Designing a nanobody against Stage III sporulation protein D

A glutamate on one helix of the target sat in the middle of the site, with nanobody side chains gathered around it. The target was Stage III sporulation protein D from Oscillospiraceae. Every structure and outcome described here came from a predictive model, and nothing was measured experimentally.

Target sequence: MKERAVRLGEYIAEHGATVRSTARVFGISKSTVHKDISARLPAVQPALYEEVKAIIEKNKQERHIRGGMATKRKYAAQRQREQGR

Starting nanobody: QVQLVESGGGLVQAGGSLKVSCAASGRAFSKLSMAWFRQAPGKEREFVSGITFSGRTKYADSVKGRFTISRDNTKNTVSLQMDSLKPEDTAVYYCAASELAGFAGLREENMDYWGQGTQVTVSS

In silico complex, binder last:
């Protein structure tokens, strides 16, 4: 069985998820997610932590971009390239 | 701005081995998630294997145990070692890269850069 911090990290890395949406899915507080990610995850899986940190930082800077919105932007860019003149 | 160039494709007998490589030029290779996709004639392009910027790997079920992906951040390359090749592995193999972290960055729809592809042909 995987420790909760690892399960949270894997979910975030798989979906590009925010801390808020992850907390909702797991039924725990945002502060619990933050504590697991910031304190526990780097100790148990440093490589996963680096990915999760990068995703969280990107989500803060583009806070209206989540996996779904990021996918919509890529779709729009890809459709533009495919429609290219 | 990233350019990806595949190499190492060719003709090989079934049961044989082949290594394809992808060289990245441009910025920030160490921050890219990299993947291999393949497309056989008349089929949709499919995921083969990927490696995140931190070194975590993922494989399609059809290649697990036979293919090994690796990256070398000092040479800006990602490689796919393909062992126990089957005729069904015949395809054009494409290298792709994403600026998205994690396994989300390995999805085809999230790829920012694509190589031209290299042909792999496995004869029976």
């Amino acid at each position: 069985m995987k420790e909760r911090a690892v399960r949270l990290g894997e979910y975030i890395a798989e979906h590009g998820a925010t801390v808020r949406s992850t907390a909702r899915v797991f039924g725990i507080s945002k502060s619990t997610v933050h504590k697991d990610i910031s304190a526990r995850l780097p100790a148990v899986q440093p490589a996963l932590y680096e990915e999760v940190k990068a995703i969280i930082e990107k989500n803060k800077q583009e806070r209206h971009i989540r996996g779904g919105m990021a996918t919509k932007r890529k779709y729009a860019a890809q459709r533009q390239r495919e429609q290219g003149r | 701005q990233v350019q990806l160039v595949e190499s190492g494709g060719g003709l090989v007998q079934a049961g044989g081995s082949l290594k394809v490589s992808c060289a990245a030029s441009g910025r920030a290779f160490s921050k890219l998630s990299m993947a291999w996709f393949r497309q056989a004639p008349g089929k949709e392009r499919e995921f083969v294997s990927g490696i995140t910027f931190s070194g975590r790997t993922k494989y399609a079920d059809s290649v697990k145990g036979r293919f090994t992906i690796s990256r070398d951040n000092t040479k800006n390359t990602v490689s796919l070692q393909m062992d126990s090749l089957k005729p069904e592995d015949t395809a054009v193999y494409y290298c792709a890269a994403s600026e998205l972290a994690g396994f989300a960055g390995l999805r085809e729809e999230n790829m920012d850069y694509w190589g031209q592809g290299t042909q792999v042909t496995v004869s029976s």

Residues are numbered sequentially along each chain, not by an antibody scheme. That glutamate was the target's E51, and the nanobody's CDR2 met it with T52, F53, S54 and R56. CDR3 reached from the target's I55 and K58 across to its A13 and E14. Each variant was compared with the parent sequence, meaning the best design up to that point.

The first variant combined K58R in CDR2 with A101P in CDR3. The nanobody's K58 had formed a salt bridge with the target's E14, and A101 had rested against the target's E51 and I55. The pair was predicted to be strongly beneficial and became the parent sequence. R58 kept the salt bridge, while P101 lay against the target's A54 and I55. Proline may have stiffened the loop over this nonpolar patch, and arginine may have engaged the carboxylate better, but their contributions could not be separated.

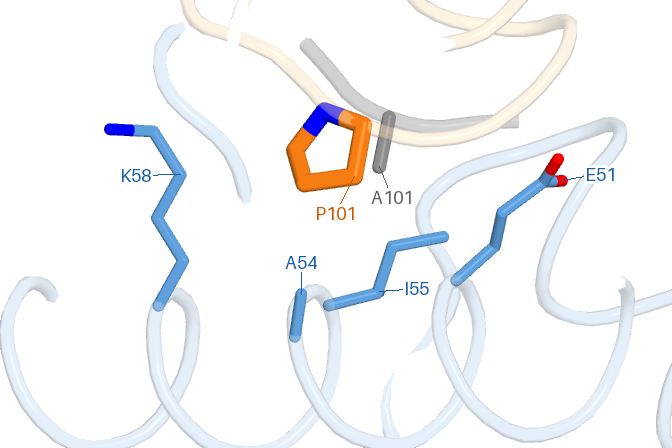
A101P beside the target's E51, A54, I55 and K58, with the old side chain gray, the new one orange and target residues blue. Throughout, dashed lines are the polar contacts of just the one model drawn; the discussion ignores those that don't recur across predictions.

Three CDR3 edits came next: F103M, R107M and D112Y. F103 had leaned on the target's E14 and shared a backbone hydrogen bond with A13, R107 had hydrogen-bonded to the E14 backbone, and D112 had no stable partner in this parent. The variant was predicted to bind far more weakly, and the model could not place it reliably. Losing both a ring and a hydrogen-bond donor near E14 was a plausible cause.

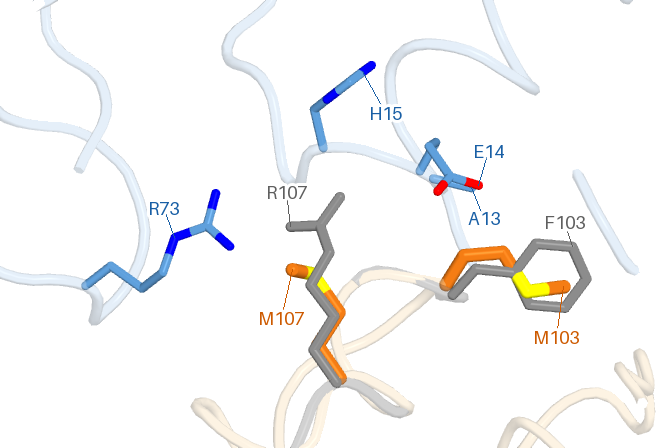
F103M and R107M, overlaid on the parent's pose, with the target's A13, E14, H15 and R73.

Another variant carried R58K, A104R and E108P. The nanobody's R58 had paired with the target's E14, A104 had touched H15 and hydrogen-bonded to A13 through the backbone, and E108 had made no lasting contact. Together these were predicted to be deleterious. R104 found the target's E62, but the restored lysine and P108 had no steady partners. The nanobody shifted, and its R56 traded the salt bridge with the target's E51 for one with E10. The new charge pairs apparently did not make up for the contacts lost.

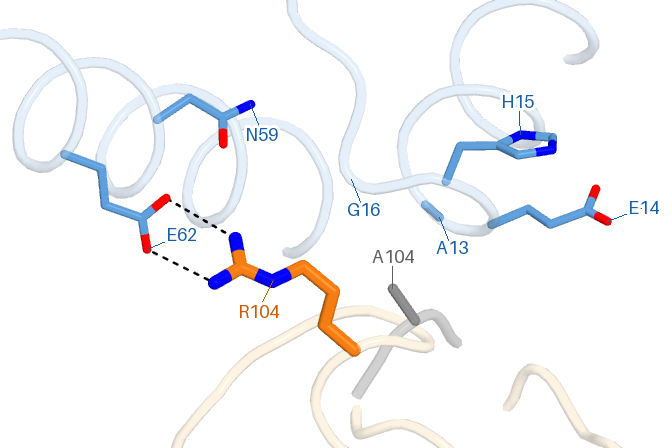
A104R with the target's A13 to G16, N59 and E62.

R56A, R58I and F103L were then tried together. The two arginines had formed salt bridges with the target's E51 and E14 respectively, and F103 had sat against A13 and E14. Predicted binding was much weaker, and no trustworthy arrangement emerged. Stripping positive charge from a binder facing an acidic surface probably hurt, though the ring had gone too.

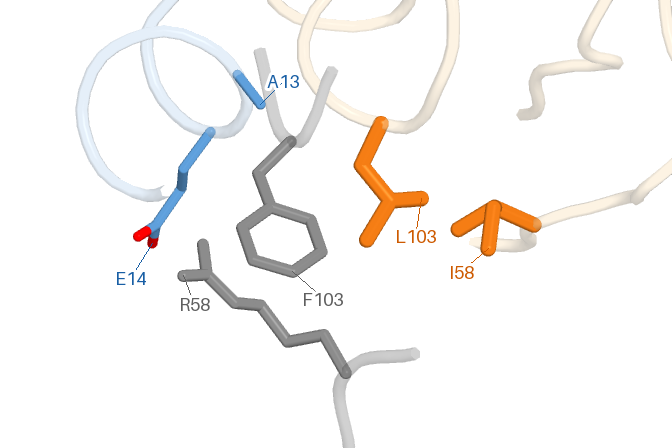
F103L and R58I near the target's A13 and E14.

The single edit S33N changed a CDR1 serine that had no steady contact with the target. It was predicted to be strongly deleterious, leaving the model unsure where the nanobody sat. The contacts did not explain this, though a larger side chain might have disturbed the neighboring loops.

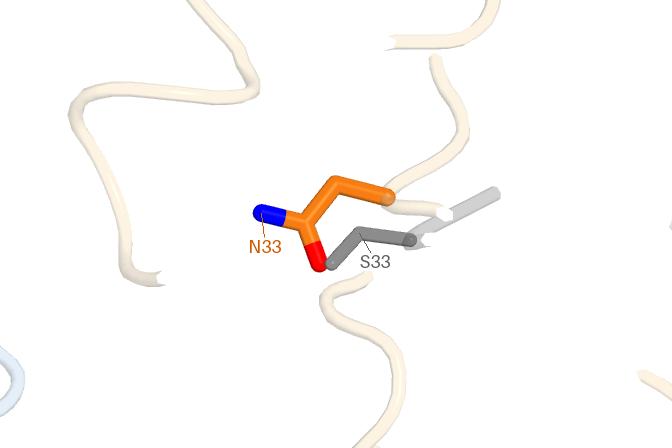
S33N, with no target residue close enough to be drawn.

A104Y enlarged the CDR3 alanine that had touched the target's H15 and bonded to the A13 backbone. This variant was predicted to bind much more tightly and became the parent sequence. Tyrosine preserved the backbone bond and spread across the target's E14, H15 and G16. Glycine has no side chain and leaves its backbone exposed, so a flat ring probably covered surface that alanine could not reach.

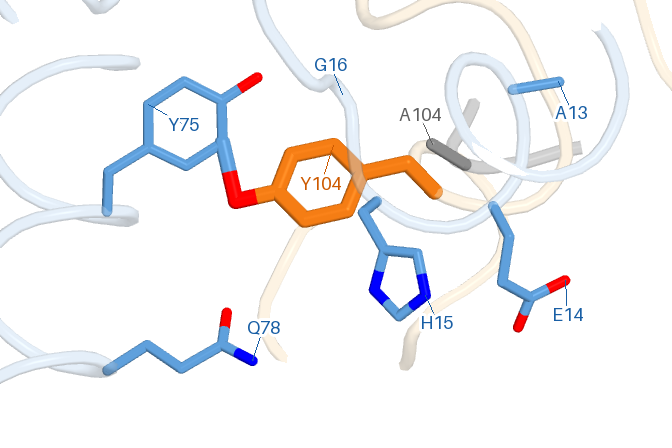
A104Y with the target's A13 to G16, Y75 and Q78.

T52S removed a methyl group from the CDR2 threonine that touched and hydrogen-bonded to the target's E51. The edit was predicted to be deleterious. Serine made the same kinds of contact, yet the nanobody moved on the target. Threonine's branch may have helped hold the hydroxyl and its loop in position.

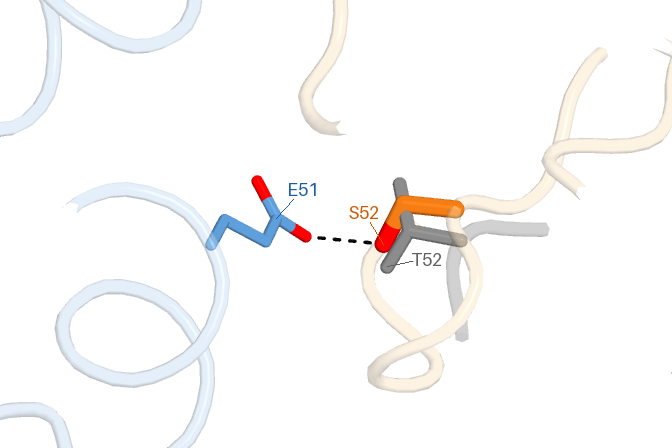
T52S beside the target's E51.

R56Y was paired with L100G. In CDR2, R56 had lain along the target's A47 and L48 while forming its salt bridge with E51, and in CDR3, L100 had rested on the target's K58. The prediction was for far weaker binding, without a dependable model of the complex. Tyrosine could not supply the charge, and glycine offered no side chain and more flexibility, so either could have been responsible.

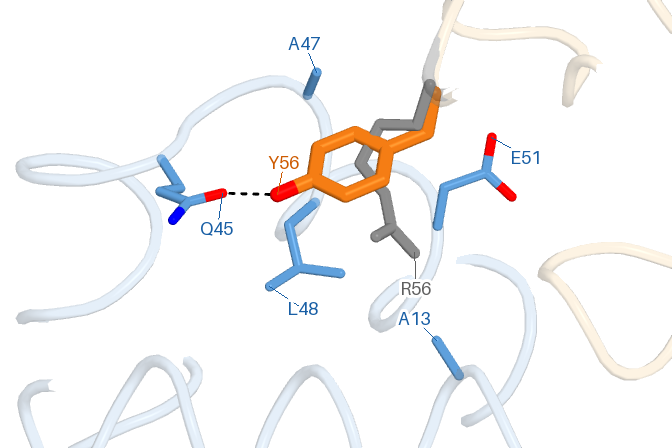
R56Y with the target's A13, Q45, A47, L48 and E51.

F103L was then tested alone, replacing the residue that leaned on the target's E14 and shared a backbone bond with A13. It was predicted to be strongly deleterious. Leucine kept the backbone bond but lost the contact with E14, while the nanobody's Y104 picked up the target's I55. Hydrophobicity alone seemed insufficient here, and the reach and flat face of phenylalanine probably mattered.

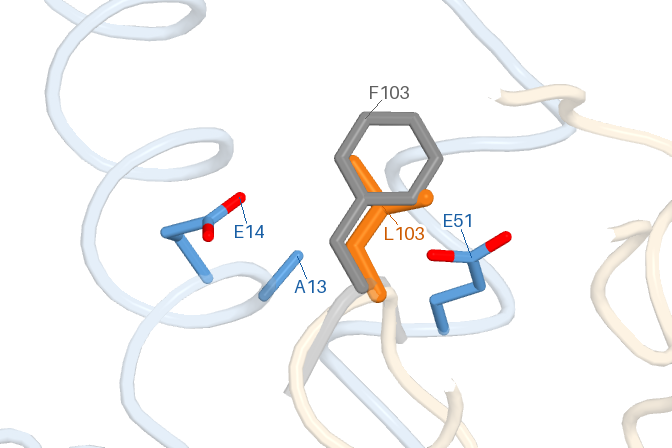
F103L with the target's A13, E14 and E51.

The next variant made three CDR3 edits, L100F, P101F and Y104F. L100 had contacted the target's K58, P101 its A54 and I55, and Y104 the stretch from A13 to G16. The combination was predicted to be beneficial and was carried forward as the parent sequence. F100 stayed on the target's K58, and F101 covered that lysine as well as A54 and I55. F104 retained tyrosine's contacts, suggesting that the hydroxyl was dispensable. Rings suit the long hydrocarbon stem of a lysine, which may explain the gain, although no edit was isolated.

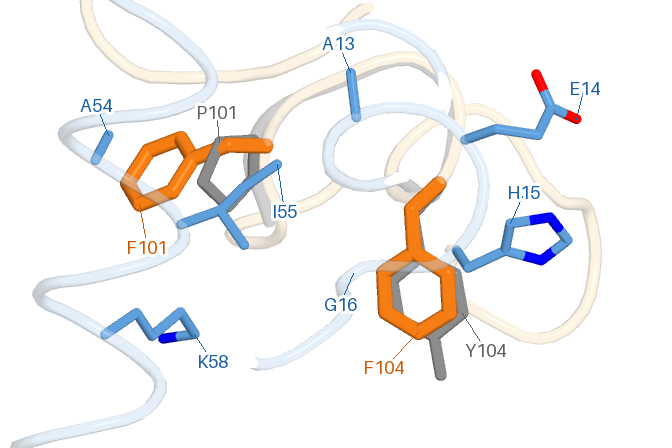
Y104F and P101F with the target's A13 to G16, A54, I55 and K58.

R56G took away the side chain that spanned the target's A47, L48 and E51. The variant was predicted to bind much more weakly. Glycine held no stable contact, and the nanobody shifted, with its S54 and G102 gaining backbone hydrogen bonds to the target's E51. These apparently could not replace an arginine that supplied both charge and nonpolar contact, and glycine may also have loosened the loop.

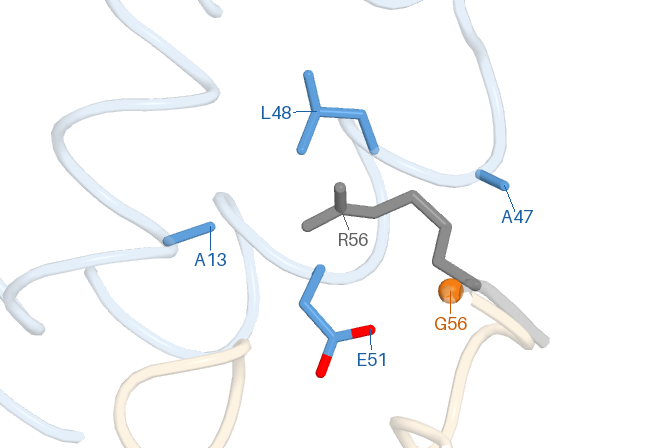
R56G with the target's A13, A47, L48 and E51.

S54L and R56M both altered CDR2. S54 had hydrogen-bonded to the target's E51 and to the backbone of A47, next to the R56 salt bridge with E51. A large deleterious effect was predicted. L54 touched the target's E50 and E51 and made a backbone bond to E51, and M56 still reached L48 and E51, but the hydroxyl bonds and salt bridge were gone. The nanobody slid, its F53 leaving the target's E50 and its F100 leaving K58. Greasy side chains were probably poor company for a partly covered carboxylate.

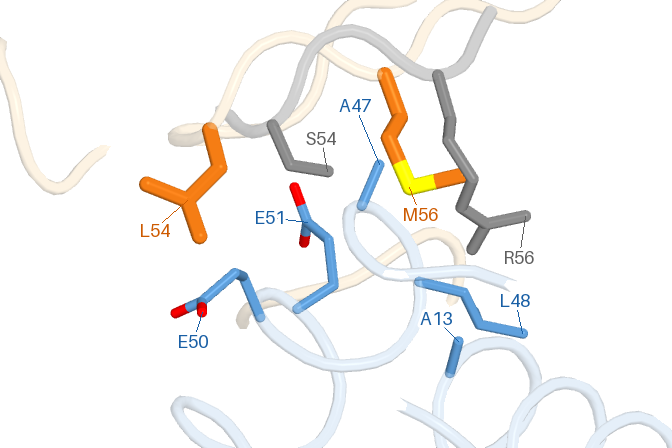
R56M and S54L with the target's A13, A47, L48, E50 and E51.

S54P and R56N changed the same two residues, which had both engaged the target's A47 and E51. This pair was predicted to bind far more weakly, and its position on the target was uncertain. Proline has neither a hydroxyl nor a backbone NH, and asparagine is short and uncharged, so E51 probably lost partners.

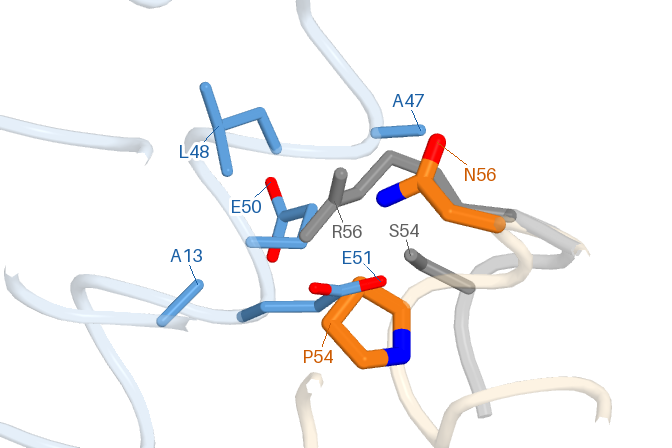
R56N and S54P, overlaid on the parent's pose, with the target's A13, A47, L48, E50 and E51.

F101Y came with F104L. F101 had covered the target's A54, I55 and K58, and F104 its E14, H15 and G16. These edits were predicted to be strongly deleterious. Y101 kept the same neighbors, whereas L104 retained only H15 and the A13 backbone bond, much as alanine had. The nanobody's F100 also lost the target's K58. This fitted a preference for a ring at position 104, though the added hydroxyl at 101 could have contributed.

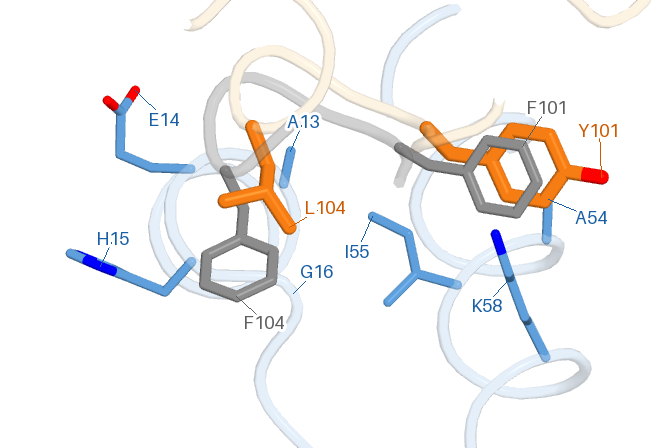
F101Y and F104L with the target's A13 to G16, A54, I55 and K58.

R56K and R107K exchanged arginines for lysines. R56 had engaged the target's A47, L48 and E51, and R107 had hydrogen-bonded to H15 and the E14 backbone. Much weaker binding was predicted, and the model settled on no reliable placement. Since charge was conserved, arginine's reach and its flat array of hydrogen-bond donors probably mattered at one or both positions.

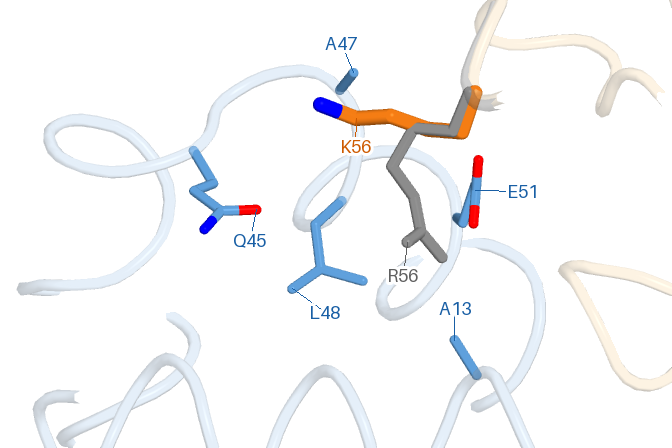
R56K, overlaid on the parent's pose, with the target's A13, Q45, A47, L48 and E51.

R58V was combined with E99D. The nanobody's R58 had formed the salt bridge with the target's E14, while E99 in CDR3 had only grazed the target's K58. The variant was predicted to be deleterious. Valine had no steady partner and D99 remained marginal, making the lost salt bridge the likelier cause.

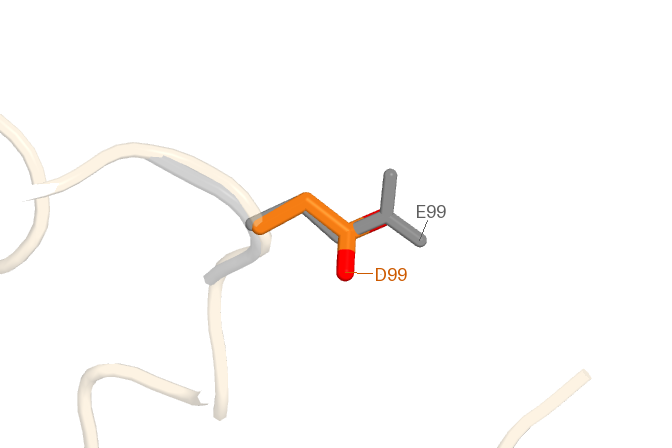
E99D, with the parent overlaid on the variant's pose and no target residue close enough to be drawn.

F103L and F104R replaced the adjacent rings that covered the target's E14 to G16, at positions that also shared backbone bonds with A13. The variant was predicted to bind far more weakly and could not be placed with confidence. F103L had already been costly alone, so the share due to arginine remained unknown.

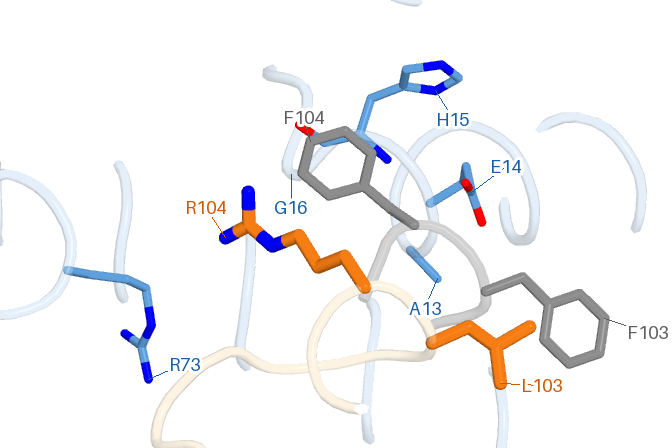
F104R and F103L with the target's A13 to G16 and R73.

The best design overall was the parent sequence carrying K58R, L100F, A101F and A104F. It had a confidently modelled interface and was predicted to bind much more tightly than the starting nanobody.

Final nanobody: QVQLVESGGGLVQAGGSLKVSCAASGRAFSKLSMAWFRQAPGKEREFVSGITFSGRTRYADSVKGRFTISRDNTKNTVSLQMDSLKPEDTAVYYCAASEFFGFFGLREENMDYWGQGTQVTVSS

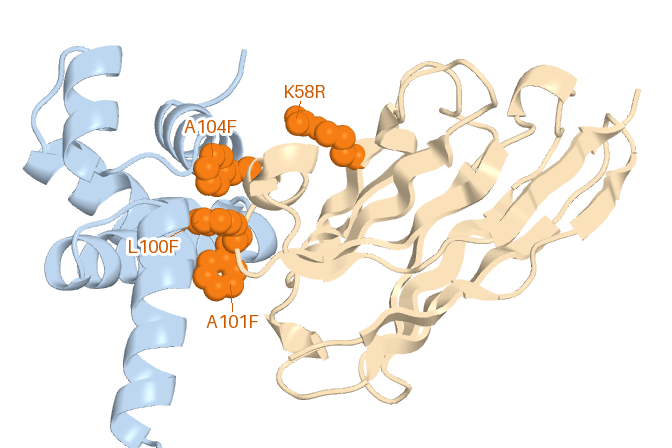
The whole final complex, with the target pale blue, the nanobody pale orange and side chains that differ from the start as orange spheres.

Around the target's E51, the predictions favored hydrogen-bond donors and positive charge: threonine at nanobody position 52, serine at 54 and arginine at 56, with F53 resting on the same helix. Near the target's E14 and H15 they favored arginines at nanobody positions 58 and 107, though these, like S54, were only changed alongside other residues.

Elsewhere the predictions favored rings. Phenylalanines at nanobody positions 100 and 101 covered the target's A54, I55 and K58, while phenylalanine at 103 and phenylalanine or tyrosine at 104 lay along A13 to G16, with the backbone bonds intact. They argued against replacing the rings at 103 and 104 with leucine, putting nonpolar groups in place of E51's polar partners, treating lysine as equivalent to arginine, or assuming that a residue without target contacts, such as the nanobody's S33, was free to change.